# A nanobody against a Paenibacillus MarR family regulator

Target, a MarR family transcriptional regulator from Paenibacillus (possibly one domain of it): MTEPNFDKCLYFTVSKLNRTITRIAEEEFSRIGLSPTYAFLLMLVNSTPGITPTELSEKLFVTPSTITRFLDKLEGKGLVRRKGEGKRICVHPTEASAAMQAKLDDAWDALCPRYFELFGEEMCRELSNVAKAAAEKAK

Starting nanobody: DVQLVESGGGVVQPGGSLRLSCVASGYTDDIYSMGWYRQAPGKEREKVAHILNSGNANYADSAKGRFTISRDESKNTVYLQMNSLRPEDTAAYYCRARSLLYLFEYWGQGTLVTVSS

The two are predicted to dock like this:
Amino acid sequence: MTEPNFDKCLYFTVSKLNRTITRIAEEEFSRIGLSPTYAFLLMLVNSTPGITPTELSEKLFVTPSTITRFLDKLEGKGLVRRKGEGKRICVHPTEASAAMQAKLDDAWDALCPRYFELFGEEMCRELSNVAKAAAEKAK
Amino acid sequence: DVQLVESGGGVVQPGGSLRLSCVASGYTDDIYSMGWYRQAPGKEREKVAHILNSGNANYADSAKGRFTISRDESKNTVYLQMNSLRPEDTAAYYCRARSLLYLFEYWGQGTLVTVSS
Repeated sequence: MTEPNFDKCLYFTVSKLNRTITRIAEEEFSRIGLSPTYAFLLMLVNSTPGITPTELSEKLFVTPSTITRFLDKLEGKGLVRRKGEGKRICVHPTEASAAMQAKLDDAWDALCPRYFELFGEEMCRELSNVAKAAAEKAK
Repeated sequence: DVQLVESGGGVVQPGGSLRLSCVASGYTDDIYSMGWYRQAPGKEREKVAHILNSGNANYADSAKGRFTISRDESKNTVYLQMNSLRPEDTAAYYCRARSLLYLFEYWGQGTLVTVSS
């Protein structure tokens, strides 16, 4: 081998794993016309009506400006509604988002068996735990 | 991790009722939904009902109109009220919990429901 071996490079190994994990999630959520991040955001709103953009930013690990952009898009699709409630903005589901709940649940439920088939249950647990611990160290 | 313990199974006559309970303990803060599945002998496990933290419930066609899923104020206990029971409802009933933050599902040990005259 005349070239560097990237199999031990953290950047490339994590990137390679992320591409596989993302592809599978995109395949399952494409059936409902949403990318995985938008689908998870909508699932949080359906599960916790009145959730704030700050709470969404924290749970999804994205910036407040990114959450605003995502909420603008979902609100434009009629899937969420923002409402001022005192000193804060609260995000609520709509009839359209509630109607999607069964499809969202089905897509989410399909992820676990696909990842378990590919990696095995034990490896999935280990990867999630290590990634969570590493992300906490990185703030 | 989350531990799930079911109770409330038993033997009833057709047309009878049972109320199943599932208590979640351990690391429950991230539970997205809780629900009930069942498995009759020789058959695959099938969804019966599930419920979100909002209280929004979803039912399999076989359960609609006869079964009601609910949860207590702590959101750590979920119930399945089963009315108008039929022999085809005979199965082991399993509680399931799921977290959005983990791709893992948690299962209880199951509670047996037998509907026979």

The site is mostly helical. In the starting model, the target's Phe40, Met43, Leu44 and Trp108 form a hydrophobic patch under the binder's CDR3. Beside it lie the target's acidic Asp105 and Asp109, while CDR2 reaches Gln101, Ser47 and the loop residue Pro49.

All structures and binding effects described here are computed predictions, not measurements. Residues are numbered sequentially along each chain, not by an antibody scheme. Each candidate is made from, and compared with, the best design so far, called the parent sequence.

## The CDR loops across the helical face

The first candidate has isoleucine in place of the binder's Leu52 and glycine in place of Leu100. Leu52 rests against the target's Gln101, and Leu100 against Phe40, Met43, Leu44 and Trp108. The result is a predicted loss, and the complex cannot be modelled with confidence. Stripping the side chain from the hydrophobic patch is a plausible cause, but the two substitutions cannot be separated.

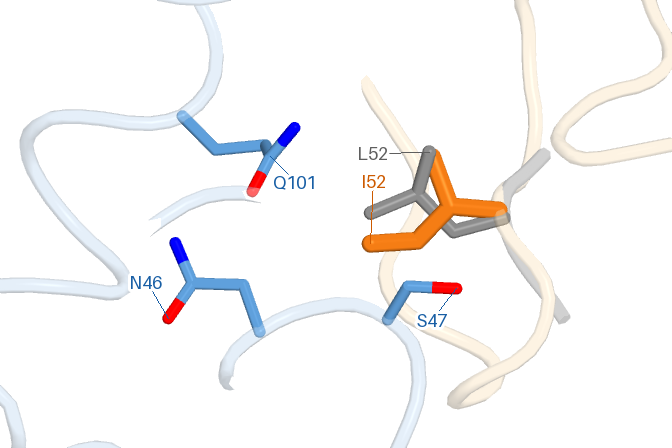
Isoleucine in place of Leu52 near the target's Asn46, Ser47 and Gln101, with the old side chain gray, the new one orange and target residues blue. Throughout, dashed lines are the polar contacts of just the one model drawn; the discussion ignores those that don't recur across predictions.

Next comes histidine in place of Tyr32, a CDR1 residue that lies against the target's Met43 and Ser47 and hydrogen-bonds to Gln101 and Asp105. Predicted affinity is about the same, so the parent sequence stays. Histidine touches Leu44 and Ser47 and makes a backbone hydrogen bond with the latter, suggesting that the tyrosine's particular bonds are replaceable.

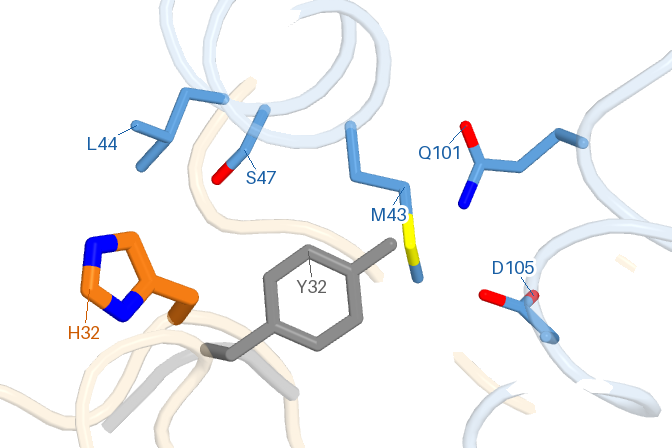
Histidine in place of Tyr32, with the target's Met43, Leu44, Ser47, Gln101 and Asp105.

The binder's Ser54, in CDR2, shares a backbone-to-backbone hydrogen bond with the target's Ser47 and sits against Pro49. With threonine in place of Ser54, predicted affinity decreases. No reliable binding arrangement emerges. Threonine adds only a methyl group, but a branch so near the backbone may crowd this close approach.

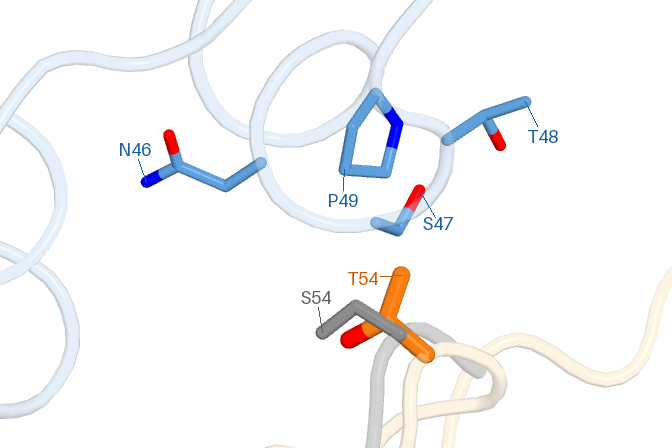
Threonine in place of Ser54, beside the target's Asn46, Ser47, Thr48 and Pro49.

In CDR3, asparagine in place of Arg98 is paired with glycine in place of Tyr102. The arginine lies along the target's Trp108 and forms a salt bridge with Asp109, whereas the tyrosine only grazes Trp108 and Lys132. This candidate is inferior by the score, and its placement on the target is uncertain. The missing salt bridge may be responsible, though glycine could also loosen the loop.

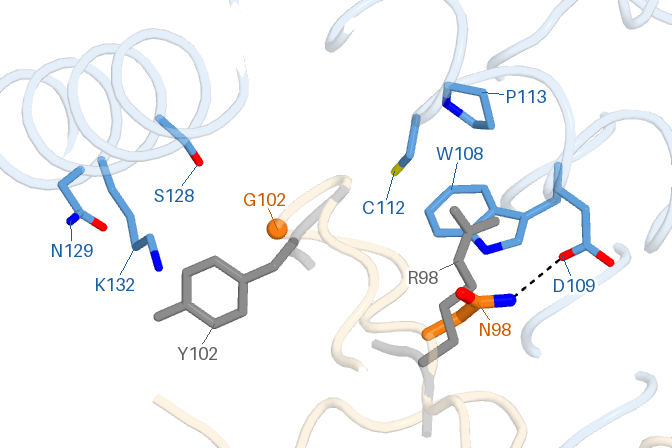
Asparagine in place of Arg98 and glycine in place of Tyr102, with target residues including Trp108, Asp109 and Lys132.

The following candidate carries glutamine in place of the binder's Ser99, which just brushes the target's Trp108. Predicted affinity is essentially unchanged, and the substitution is not kept. Glutamine finds no lasting partner on the target, so its extra length seems to add nothing.

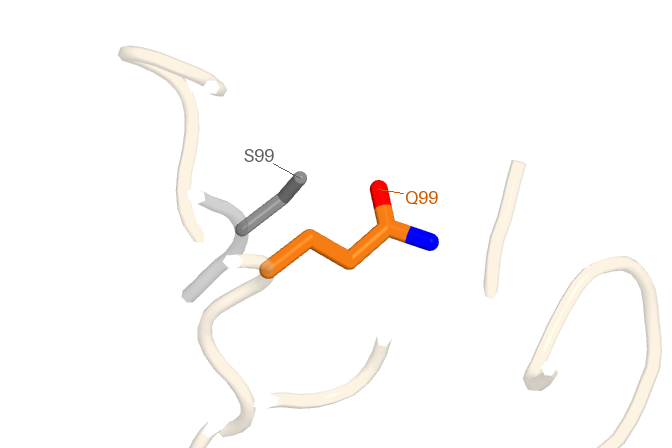
Glutamine in place of Ser99, with no target residue close enough to be drawn.

Threonine in place of Ser54 returns, now with threonine in place of Leu100. These binder positions meet the target's Ser47 and Pro49, and its hydrophobic patch, respectively. The pair is predicted to destabilize the complex, and no dependable model results. Since the substitution at 54 gives a predicted loss alone, this says little about position 100.

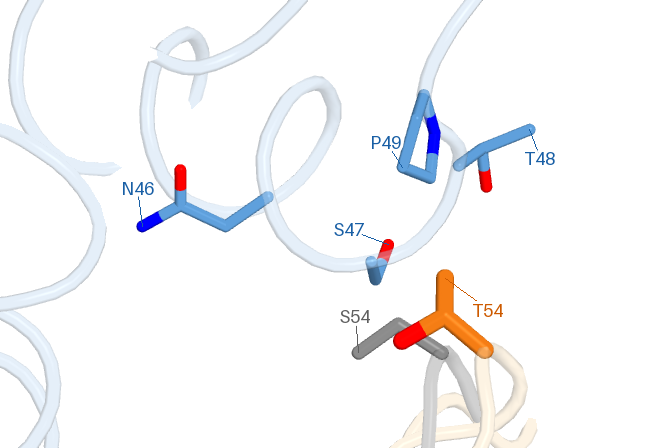
Threonine in place of Ser54, shown with the target's Asn46 through Pro49.

Farther along CDR3, Phe104 leans on the target's Arg125. Tyrosine in place of Phe104 leaves predicted affinity about level, and the parent sequence stands. The new ring touches Phe116 as well as Arg125 and hydrogen-bonds to the Arg125 backbone. That bond may merely repay the cost of taking the hydroxyl out of water.

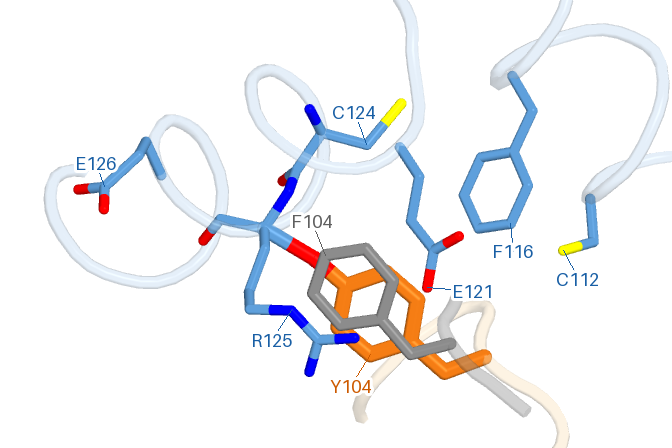
Tyrosine in place of Phe104, among target residues including Cys112, Phe116 and Arg125.

## The CDR2 flank and CDR1

The next candidate has leucine in place of Asn58, a CDR2 residue with no persistent target contact. It brings a predicted gain and becomes the parent sequence. Leucine settles against the target's Gln101 and Ala102, and the binder's Leu103 picks up Trp108. The alanine methyl and the glutamine's carbon stem offer a nonpolar surface that probably suits leucine better than a short amide.

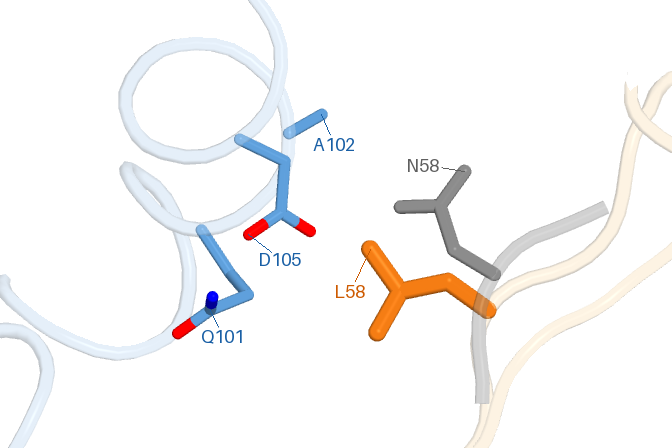
Leucine in place of Asn58, with the target's Gln101, Ala102 and Asp105.

The binder's nearby Asn56 also lacks a regular partner. With isoleucine in place of Asn56, predicted affinity increases, and the substitution is carried forward. Isoleucine lies against the target's Asn46 and Ala98. Elsewhere, the binder's Tyr32 loses its hydrogen bond to Asp105 and its Leu103 leaves Leu111. The added nonpolar coverage at the edge of the site apparently outweighs those changes.

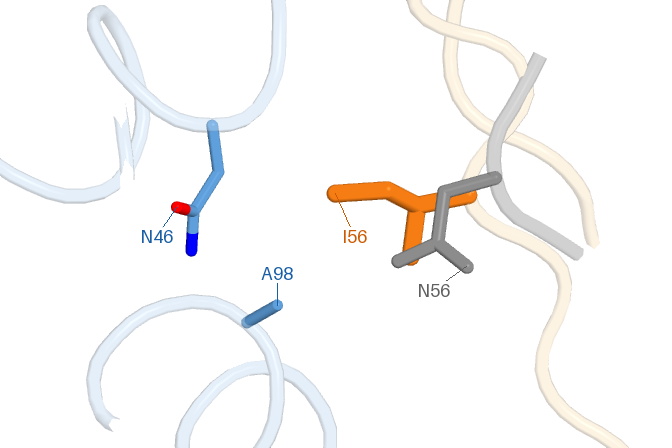
Isoleucine in place of Asn56, next to the target's Asn46 and Ala98.

Aspartate in place of Tyr32 then arrives with serine in place of the binder's Glu105. The tyrosine still contacts the target's Met43, Ser47 and Gln101, while the glutamate has no sustained contact. The candidate is superior by the score, and both substitutions enter the parent sequence. Asp32 only skims Ser47, and Ser105 stays clear of the target. The binder's Leu101 gains the target's Lys59, while Ile56 slips off Asn46. These contacts do not explain the result, and neither substitution can be credited alone.

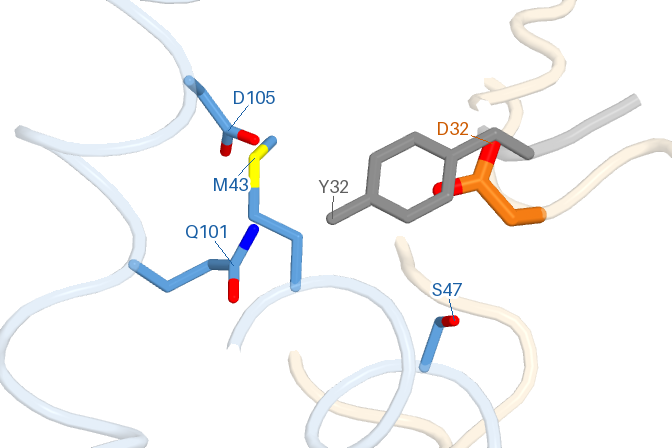
Aspartate in place of Tyr32, with the target's Met43, Ser47, Gln101 and Asp105.

## CDR3 around Trp108, and the CDR2 turn

In the current parent sequence, Arg98 forms its salt bridge with the target's Asp105 and still lies along Trp108. Leucine in place of Arg98 causes a large predicted loss. Leucine keeps the Trp108 contact but cannot pair with the aspartate, and the binder's His50 also loses touch with Asp105. A new backbone hydrogen bond between the binder's Asp32 and the target's Ser47 does not compensate. The likely cost is an acidic group left without its positive partner.

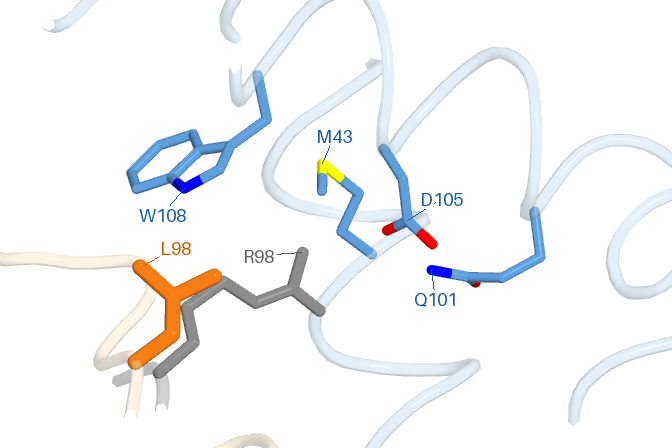
Leucine in place of Arg98, with the target's Met43, Gln101, Asp105 and Trp108.

The binder's Phe104 now contacts the target's Cys112, Phe116, Cys124 and Arg125. Isoleucine in place of Phe104 makes little difference to predicted affinity and is not adopted. It gives up those contacts and only grazes Trp108. Meanwhile the binder's Leu100 gains Phe40 and a backbone hydrogen bond with Trp108, and its Leu101 reaches Leu44, although His50 leaves Asp105. Resettling of the loop may offset the missing ring.

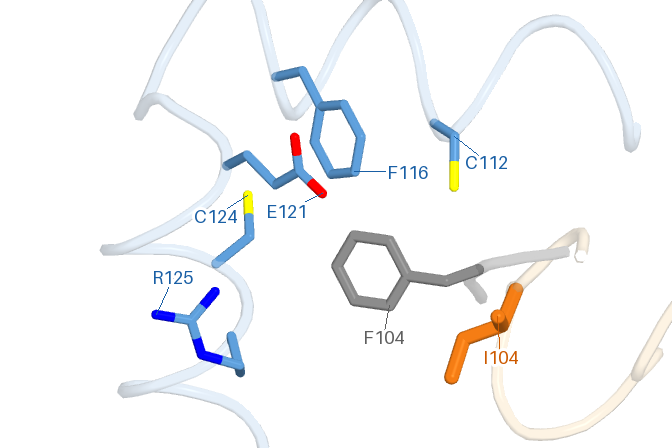
Isoleucine in place of Phe104, with target residues including Cys112, Phe116, Cys124 and Arg125.

Another candidate combines threonine in place of Arg98 with glutamate in place of Leu100. The arginine engages the target's Asp105 and Trp108, and the leucine covers Met43, Leu44 and Trp108. Predicted affinity is far lower, with no trustworthy model of the complex. Removing a positive charge near the aspartates and putting a negative one on the hydrophobic patch could each contribute.

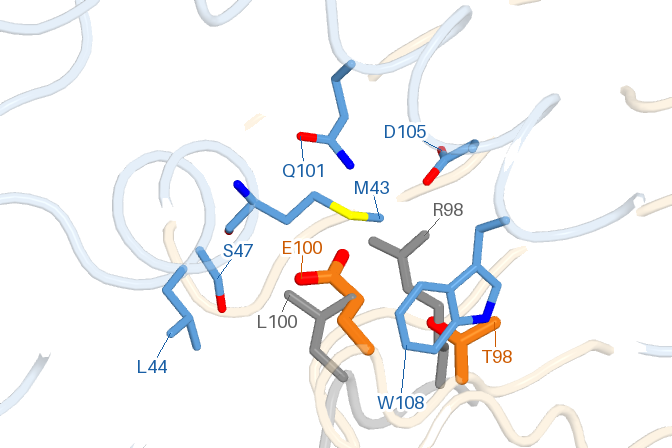
Threonine in place of Arg98 and glutamate in place of Leu100, with target residues including Met43, Leu44, Asp105 and Trp108.

Isoleucine in place of Arg98 again alters the binder's link to Asp105 and Trp108. It is predicted to destabilize the complex. Isoleucine retains Trp108, and hydrogen bonds appear from the binder's Asp32 to Ser47 and from Leu100 to Trp108, while Phe104 loses the target's Cys124. As with leucine, contact with the tryptophan seems insufficient without the salt bridge.

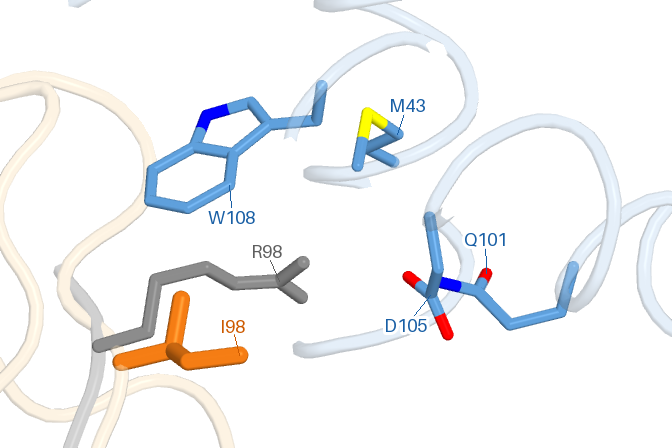
Isoleucine in place of Arg98, near the target's Met43, Gln101, Asp105 and Trp108.

One position along is glutamate in place of Ser99, a binder residue still in only glancing contact with the target's Trp108. Predicted affinity is higher, and this becomes the parent sequence. Glutamate itself hardly meets Trp108, but neighboring Leu100 gains the target's Phe40 and a backbone hydrogen bond with Trp108. The effect may be indirect, through loop shape or charge. Glutamine made no difference here in an earlier background, and similar Leu100 contacts accompanied isoleucine at 104 without a predicted gain, so the explanation is tentative.

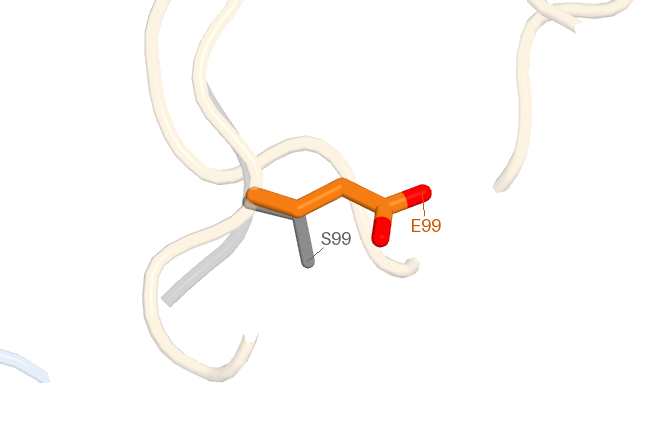
Glutamate in place of Ser99, with no target residue near enough to appear.

On this background comes valine in place of Arg98, whose target partners remain Asp105 and Trp108. Predicted affinity decreases. Valine still touches Trp108, and the binder's Asp32 hydrogen-bonds to Ser47, but the salt bridge is gone and Leu100 pulls away from Phe40. The common factor among aliphatic residues at 98 appears to be the absent charge.

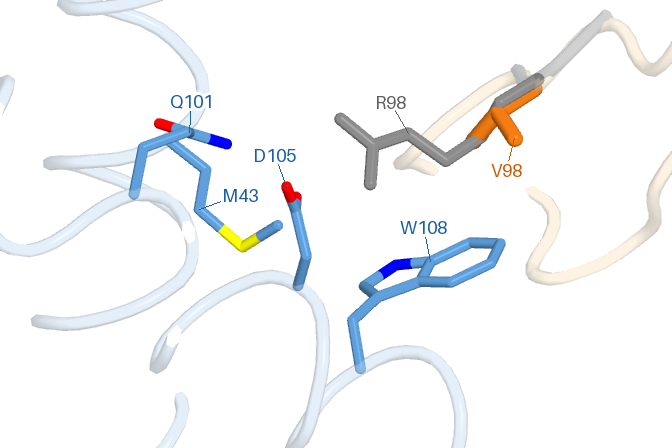
Valine in place of Arg98, beside the target's Met43, Gln101, Asp105 and Trp108.

Threonine in place of Leu100 is next combined with tyrosine in place of Leu103. Leu100 spans the target's hydrophobic patch and has its backbone bond with Trp108, and Leu103 contacts Cys112 and Tyr115. The candidate is markedly inferior by the score. Threonine reaches only Leu44, and tyrosine lies on Trp108 and Cys112. The binder's Leu101 moves from Lys59 to Phe40 and Trp108, and its Tyr102 makes a backbone bond with Trp108. The loop seems to rearrange over a poorly filled patch, though either substitution could drive this.

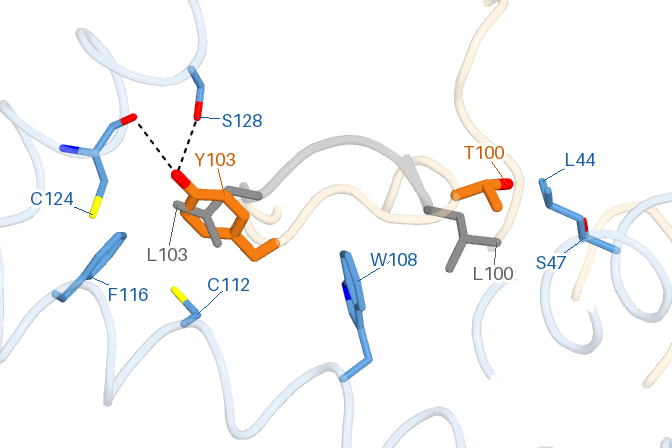
Threonine in place of Leu100 and tyrosine in place of Leu103, with target residues including Leu44, Trp108 and Cys112.

Back in CDR2, Ser54 now hydrogen-bonds to the backbones of the target's Asn46 and Ser47 and nestles against Ser47 and Pro49. Glycine in place of Ser54 gives a predicted loss. Only the backbone bond with Ser47 survives at this position. The binder's Ile56 gains Ala98 and its Leu101 gains Phe40 and Trp108, but Arg98 leaves Trp108, and Leu100 loses Phe40 and its backbone bond. Taken with the threonine result, this suggests a spot that needs a hydroxyl but has little room for a branch.

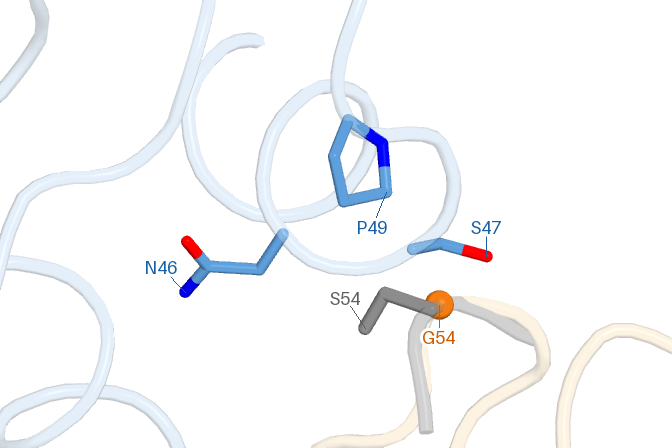
Glycine in place of Ser54, with the target's Asn46, Ser47 and Pro49.

## The interface as a whole

The best design is the candidate that introduced Glu99. It also carries Asp32, Ile56, Leu58 and Ser105. Its predicted affinity is far higher than that of the starting nanobody, and its interface is modelled with confidence.

Final nanobody: DVQLVESGGGVVQPGGSLRLSCVASGYTDDIDSMGWYRQAPGKEREKVAHILNSGIALYADSAKGRFTISRDESKNTVYLQMNSLRPEDTAAYYCRARELLYLFSYWGQGTLVTVSS

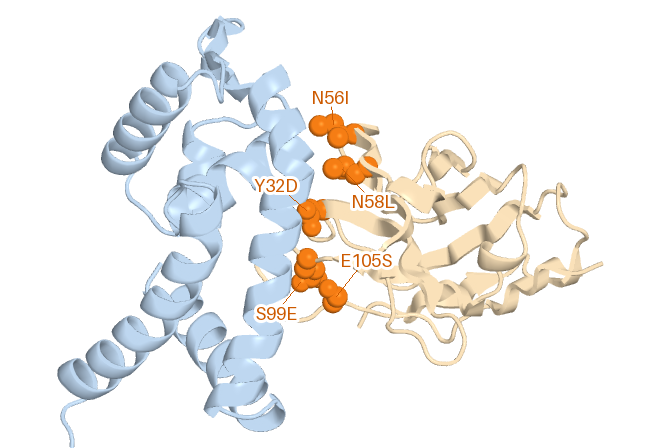
The whole final complex, with the target pale blue, the binder pale orange and side chains that differ from the start as orange spheres.

The predictions favor positive charge facing the target's acidic stretch. The binder's Arg98 pairs with Asp105 while lying along Trp108, and aliphatic replacements should be avoided. Its Arg96 pairs with Asp109, Lys47 with Asp106 and Asp109, and His50 hydrogen-bonds to Asp105, though these positions are untested.

Over the target's Phe40, Met43, Leu44 and Trp108, the models favor leucine at binder position 100, flanked by Leu101 and Leu103. Every candidate with a small or acidic residue at 100 shows a predicted loss, but each also carries another substitution.

In CDR2, the predictions favor serine at 54 against the target's Asn46 to Pro49, rather than threonine or glycine. They also favor branched nonpolar side chains at 56, against Asn46, and at 58, against Gln101 and Ala102. Binder positions 32 and 104 appear tolerant, and glutamate is favored at 99 despite little direct contact. Overall, the predictions favor keeping the Arg98 salt bridge, the filled hydrophobic patch and the close fit of Ser54, while extending nonpolar contact along CDR2.